# A minibinder for a Subdoligranulum helix-turn-helix protein

Target sequence: MGDTQARRAWLNRYRQAIKQENALCARIEQATAPPVEWREQLALQVAQGLAIRREIEKAIEALPDAMQICVLRYRFLACMTTKQTAQRLGYTAGQINRIQADGLDALTVPEVQE

Starting binder sequence: MAFFSRKAESIDPESVDEVLDEADEFLDENPGEPVLVRIVFSEPGEIPPSLLDAIRERLARNGRRERLIFPGVHPNLDSPKPGVQIINIQLAPK

The target is a sigma factor-like helix-turn-helix DNA-binding protein from Subdoligranulum. The site is mostly helical, taking in the target's stretches from Tyr14 to Glu29 and Arg39 to Arg54, plus a patch around Met80. The 94-residue binder meets it with four strands and adjoining loops.

All structures and outcomes here are computed predictions, and none comes from an experiment. Each step makes substitutions in the template, meaning the best binder so far.

## The sheet and its surroundings

What happens with F3L and L36N, in strands 1 and 2?

Predicted binding is much weaker, and the starting design remains the template. Binder Phe3 originally lies against the target's Cys25, Ile28, Arg39 and Leu42, and binder Leu36 also touches that leucine. The variant has no reliable pose. Shrinking one side chain and making the other polar probably undermines this largely hydrophobic patch, though their effects cannot be separated.

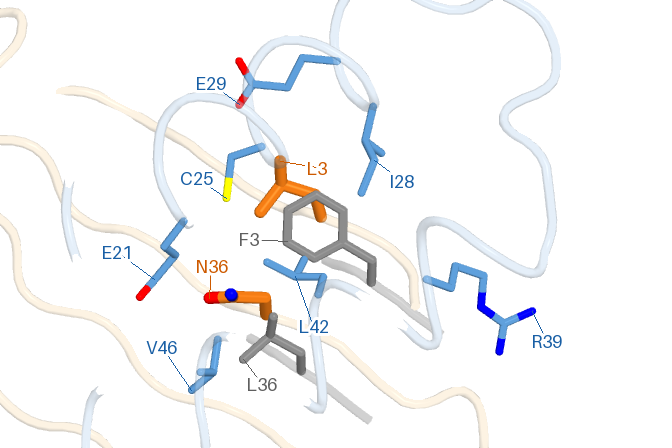
F3L and L36N near target Cys25, Ile28, Arg39 and Leu42, with old side chains gray, new ones orange and target residues blue. Each close-up shows one of several predicted models, with close polar atoms joined by dashes; only those that persist from model to model count as bonds in the text.

How does the loop substitution G83L fare?

Computed binding goes up sharply, and G83L enters the template. Glycine makes no lasting contact, whereas leucine reaches the target's Met80 and Arg88. Binder Pro82 also gains target Met80, and binder Pro75 gains target Tyr14, although binder Asp78 loses target Asn22. The leucine likely supplies a hydrophobic anchor, suited to methionine and the aliphatic stem of arginine.

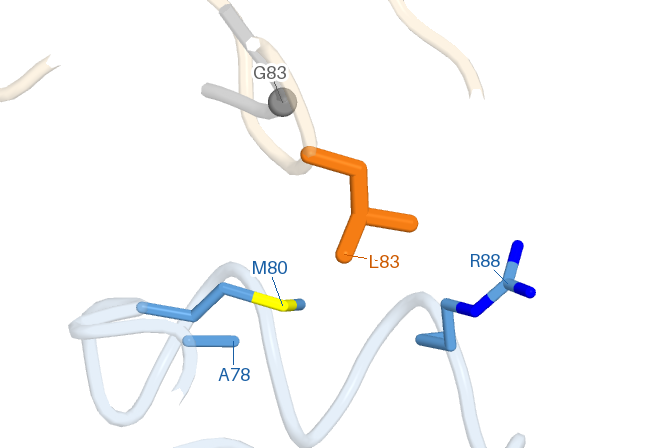
G83L beside target Ala78, Met80 and Arg88.

What about F26L, in the binder's first helix?

It is expected to hurt and is dropped. Neither residue holds a contact with the target, though binder Arg38 stops packing against target Glu21. The contacts offer little explanation, but the smaller side chain may support the binder's fold less well.

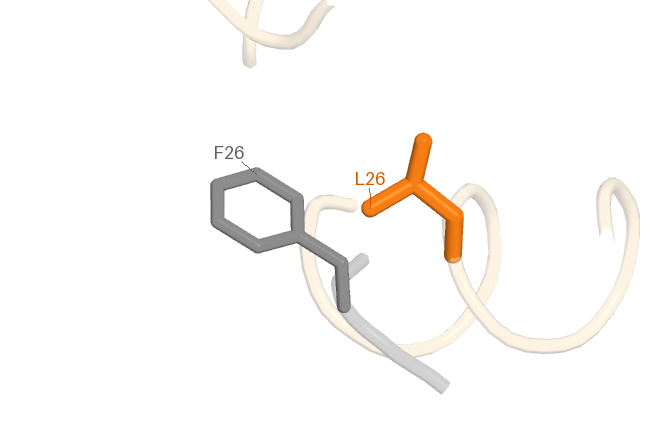
F26L, with no target residue close enough to draw.

## Strands 3 and 4 and the flanking loops

What comes of combining F70E in strand 3 with N88W and Q90M in strand 4?

The combination is computed to be favorable, and all three join the template. Binder Trp88 keeps the asparagine's hydrogen bond to target Glu21 and extends packing from target Val46 to Glu21, Cys25 and Leu42. Indole suits such a spot, offering a donor on a broad nonpolar ring.

Binder Met90 trades a hydrogen bond to the backbone of target Ala43 for contact with target Val46. Binder position 70 only grazes the target's Leu50 and Arg54, before and after, while binder Arg38 moves its salt bridge from target Glu21 to Glu29. No single substitution can be credited.

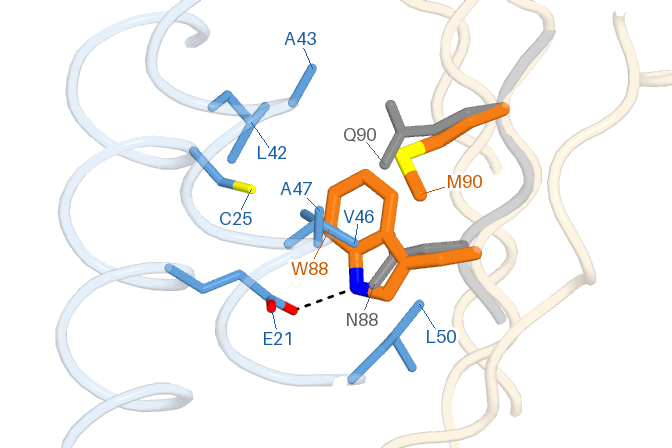
N88W and Q90M with target Glu21, Cys25, Leu42, Ala43 and Val46.

What if E70V and W88Y follow in the same strands?

This pair is far inferior by the score and is discarded. Binder Val70 packs against target Leu50, and binder Tyr88 retains the bond to target Glu21 but misses Cys25 and Leu42. The pose moves, and binder His74 loses the target's Tyr14 and Ile18. The hydrogen bond alone seems insufficient to hold the arrangement.

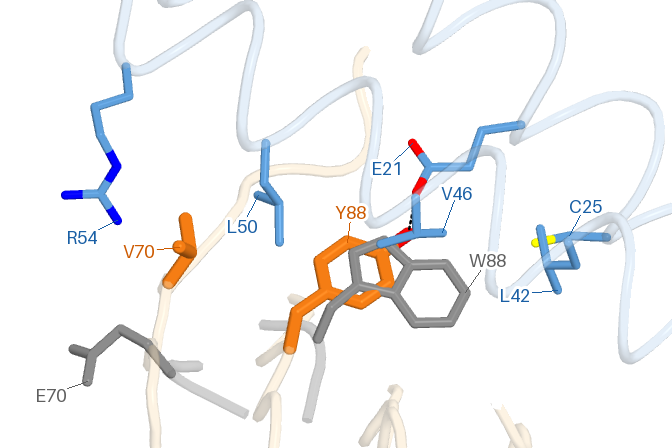
W88Y and E70V with target Glu21, Cys25, Leu42, Val46, Leu50 and Arg54.

How do the loop substitutions K81D and K94R compare?

Predicted binding is weaker, so the template stands. Neither position steadily engages the target in either form. Binder Glu70 gains a salt bridge to target Arg54, but binder Pro75 and Leu83 lose target Cys79 and Tyr74, respectively. Reversing the charge at 81 may disturb the loop indirectly.

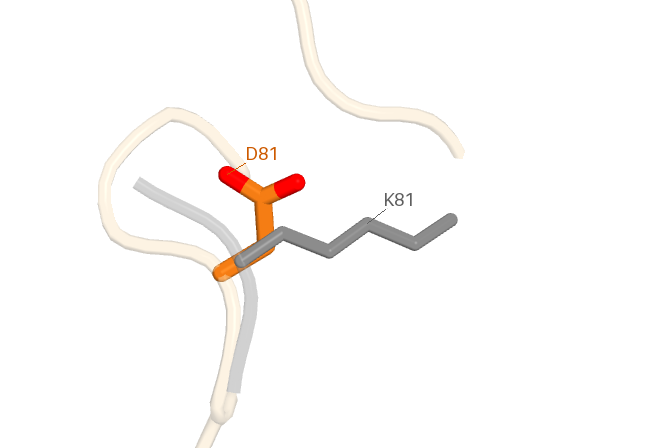
K81D, with no target residue within drawing range.

## Strand 2, the N-terminus and the long loop

What does L36M do on its own in strand 2?

Computed binding falls steeply, and leucine stays. Binder Leu36 rests on the target's Leu42 and Ala43, while the methionine variant finds no dependable pose. Both residues are hydrophobic, so leucine's compact, branched shape probably matters.

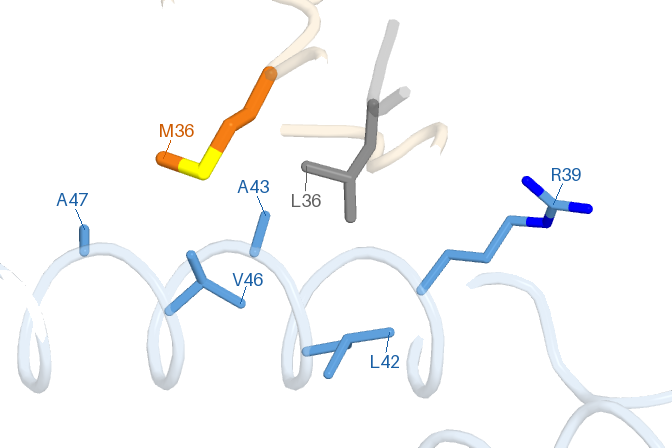
L36M near target Arg39, Leu42, Ala43 and Val46.

And M1W at the N-terminus, together with P82H in the long loop?

They are expected to hurt badly and are not kept. In the template, binder Met1 touches the target's Arg39 and Ala43 and hydrogen-bonds to that arginine through its backbone. Binder Pro82 touches target Met80. The variant cannot be placed with confidence, perhaps because of added bulk at the terminus or lost rigidity in the loop.

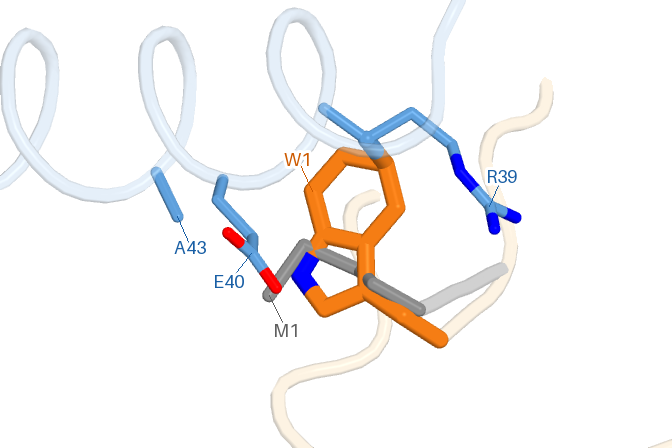
M1W beside target Arg39, Glu40 and Ala43.

Where do D78N and L83W in that loop, plus M90W in strand 4, lead?

The set is computed to be strongly unfavorable and is set aside. Binder Trp83 adds target Ala78 to leucine's partners, binder Trp90 moves from target Val46 to Ala43, and binder Asn78 loses a faint touch on target Asn22. Meanwhile, binder His74 loses the target's Tyr14 and Ile18 and its hydrogen bond to Glu21. The larger rings may gain local contact at the expense of the central fit.

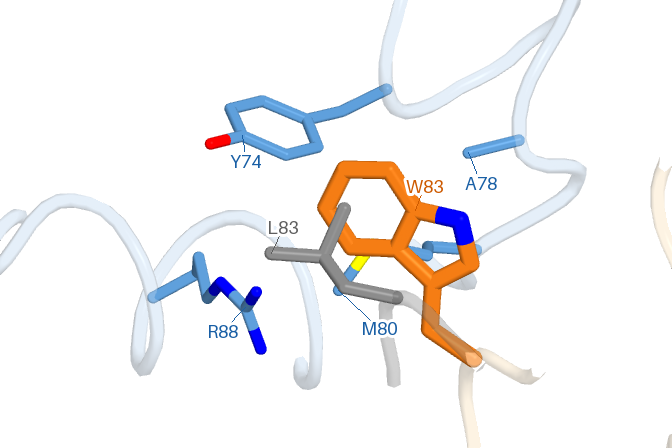
L83W with target Tyr74, Ala78, Met80 and Arg88.

What is the effect of F3W in strand 1 with L77Y in the loop?

Predicted binding is far weaker, leaving the template unchanged. Binder Trp3 keeps phenylalanine's partners and adds target Glu29, but binder position 77 abandons the target's Ile18 and Cys79 for Lys19. The binder shifts, and its His74 again leaves target Tyr14 and Ile18. Either bigger ring could be responsible.

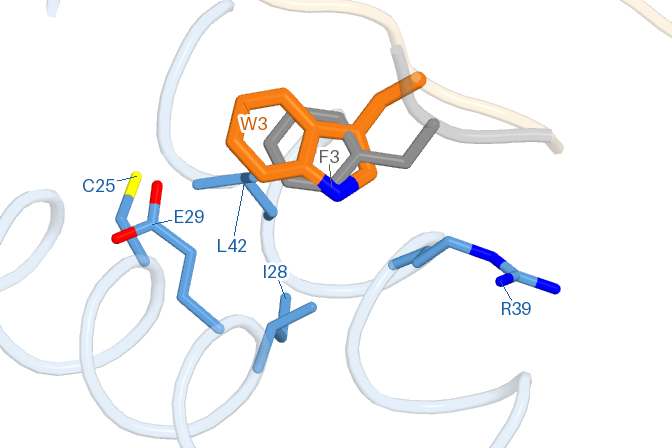
F3W with target Cys25, Ile28, Glu29, Arg39 and Leu42.

## Across the sheet, loops and helix

How does the binder respond to E70P, P82Y and L83V?

Computed binding goes down a long way, and none is retained. Binder Pro70 packs against target Arg54, but binder Tyr82 and Val83 have no stable partners, giving up the patch around target Met80. That loss is a plausible cause, as is placing proline, which lacks a backbone NH, in a strand.

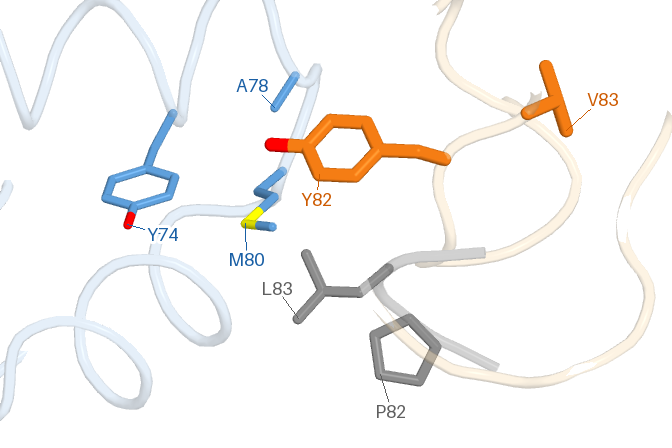
L83V and P82Y near target Tyr74, Ala78 and Met80, with the old binder laid onto the new pose.

What about helix substitution F26L alongside loop substitutions P44A and K94R?

The trio is inferior by the score and is left out. None of these positions has a steady target partner before or after. Binder Val73 gains a backbone hydrogen bond to target Arg53, while binder Met90 loses target Val46. The cause is unclear, though the result agrees with F26L alone.

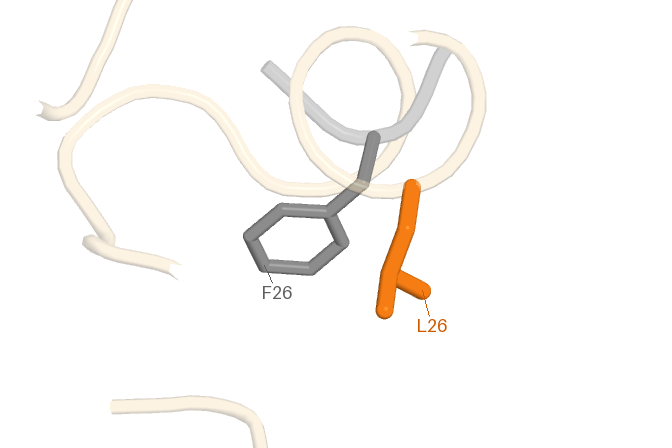
F26L, with no target residue near enough to appear.

What follows from A2K and F3Y in strand 1 with R38F in strand 2?

Together they are expected to hurt greatly, and the template is retained. No trustworthy pose emerges. Phenylalanine cannot reproduce binder Arg38's salt bridge to target Glu29. Tyrosine brings a hydroxyl to a mostly nonpolar patch, and lysine puts positive charge near target Arg39. Any of these could contribute.

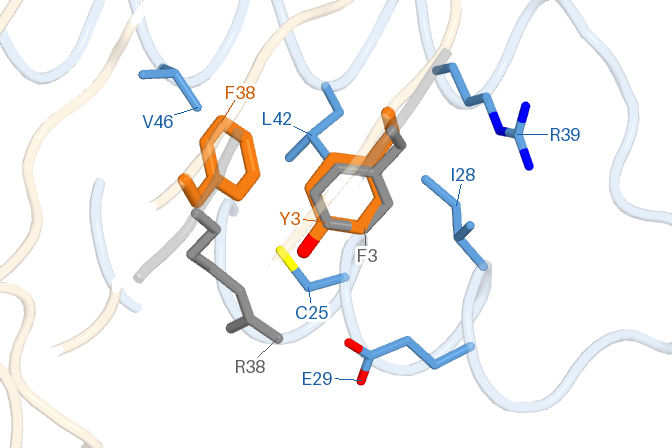
F3Y and R38F near target Cys25, Ile28, Glu29 and Leu42, with the variant laid onto the earlier design's pose.

How do M1K and W88L, at the N-terminus and in strand 4, perform?

Predicted binding is much weaker, so neither is adopted. Both positions lose their steady contacts, the pose changes, and binder Phe3 slips off the target's Arg39 and Leu42. Leucine lacks tryptophan's reach and its donor for target Glu21, while lysine may be repelled by target Arg39.

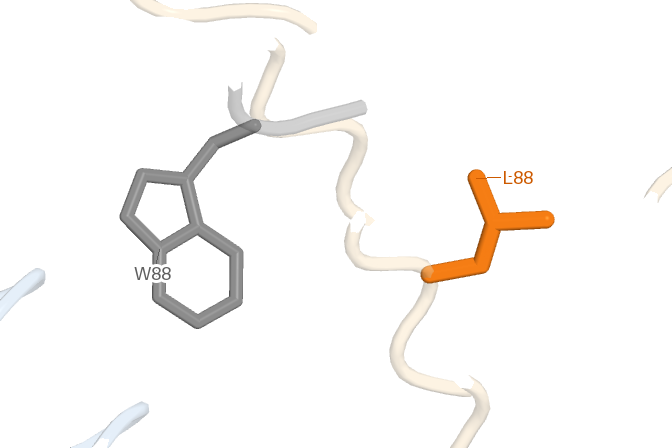
W88L, with the old binder laid onto the new pose and no target residue close enough to draw.

## Strands 1 to 3 and the adjoining loop

What do L36F and E70A bring to strands 2 and 3?

They are computed to be highly unfavorable and are not carried forward. Binder Phe36 keeps target Leu42 but exchanges Ala43 for Val46, and binder Ala70 makes no lasting contact. Binder Trp88 loses its hydrogen bond to target Glu21, suggesting that the new ring may crowd it.

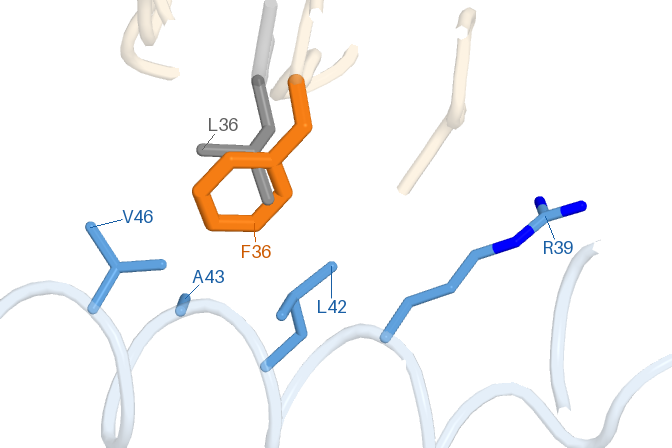
L36F with target Arg39, Leu42, Ala43 and Val46.

What happens with A2W in strand 1 and P71L in strand 3?

Computed binding goes up, and both enter the template. Binder Trp2, like the alanine, only brushes target Arg39, and binder Leu71 makes a new but faint contact with target Arg54. The clearer gains lie next door: binder Phe3 picks up target Cys25, and binder Glu70 packs on target Leu50 and forms a salt bridge with Arg54. The benefit may come from better-seated strands, with neither substitution tested alone.

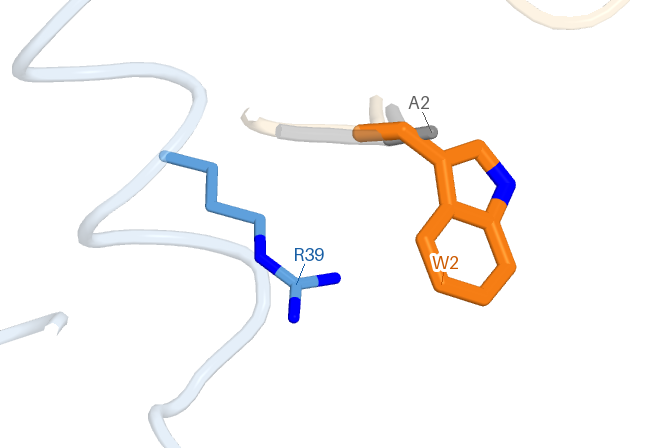
A2W beside target Arg39.

How does L83V fare by itself?

It is inferior by the score, so leucine remains. Binder Leu83 now contacts the target's Tyr74 and Met80, whereas valine contacts Met80 and Arg88. The shorter side chain apparently cannot reach the tyrosine.

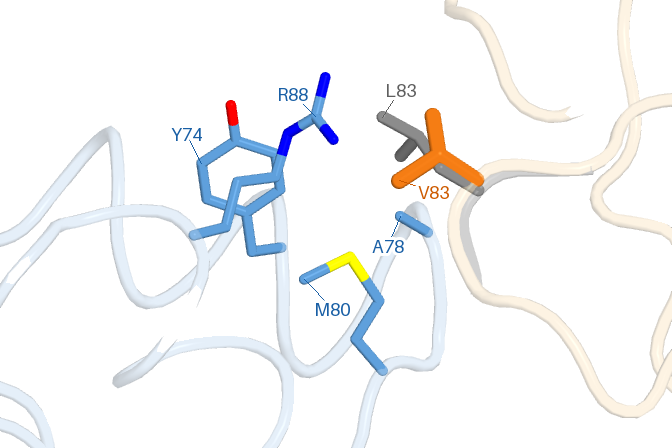
L83V with target Tyr74, Ala78, Met80 and Arg88.

## The whole interface

The best design carries A2W, F70E, P71L, G83L, N88W and Q90M. Its interface is confidently modelled, and its predicted binding is far stronger than at the start.

Final binder sequence: MWFFSRKAESIDPESVDEVLDEADEFLDENPGEPVLVRIVFSEPGEIPPSLLDAIRERLARNGRRERLIELGVHPNLDSPKPLVQIIWIMLAPK

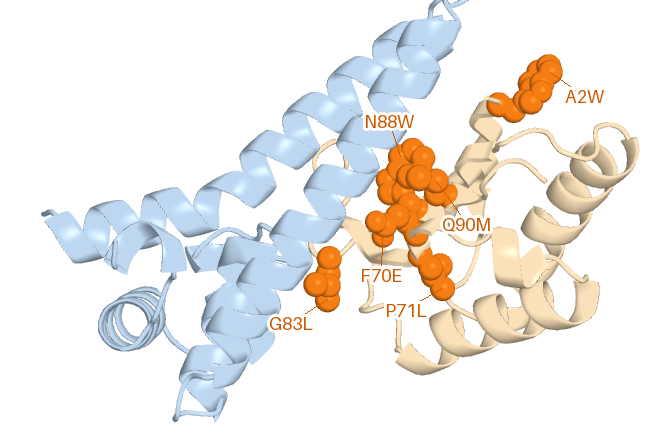
The final complex, with the target pale blue, the binder pale orange and side chains that differ from the start as orange spheres.

What does this target want from a binder?

The predictions favor hydrophobic side chains of well-matched size. The clearest cases, each tested alone, are binder Leu83 against target Tyr74 and Met80, and binder Leu36 against target Leu42 and Ala43. With less direct evidence, they favor binder Phe3 and Trp88 over target Cys25 and Leu42, binder Met90 on target Val46, and binder Met1 beside target Arg39.

In the center, the favored models keep binder His74, Pro75 and Leu77 around target Ile18. Binder His74 and Trp88 hydrogen-bond to target Glu21, while binder Arg38 and Glu70 pair with target Glu29 and Arg54, respectively.

The predictions argue against replacing binder Leu36, shortening Leu83 or shrinking Phe26, even though the last lies off the interface. They also disfavor combinations that shrink binder Trp88 or add bulky rings while pulling binder His74 away from target Tyr14 and Ile18.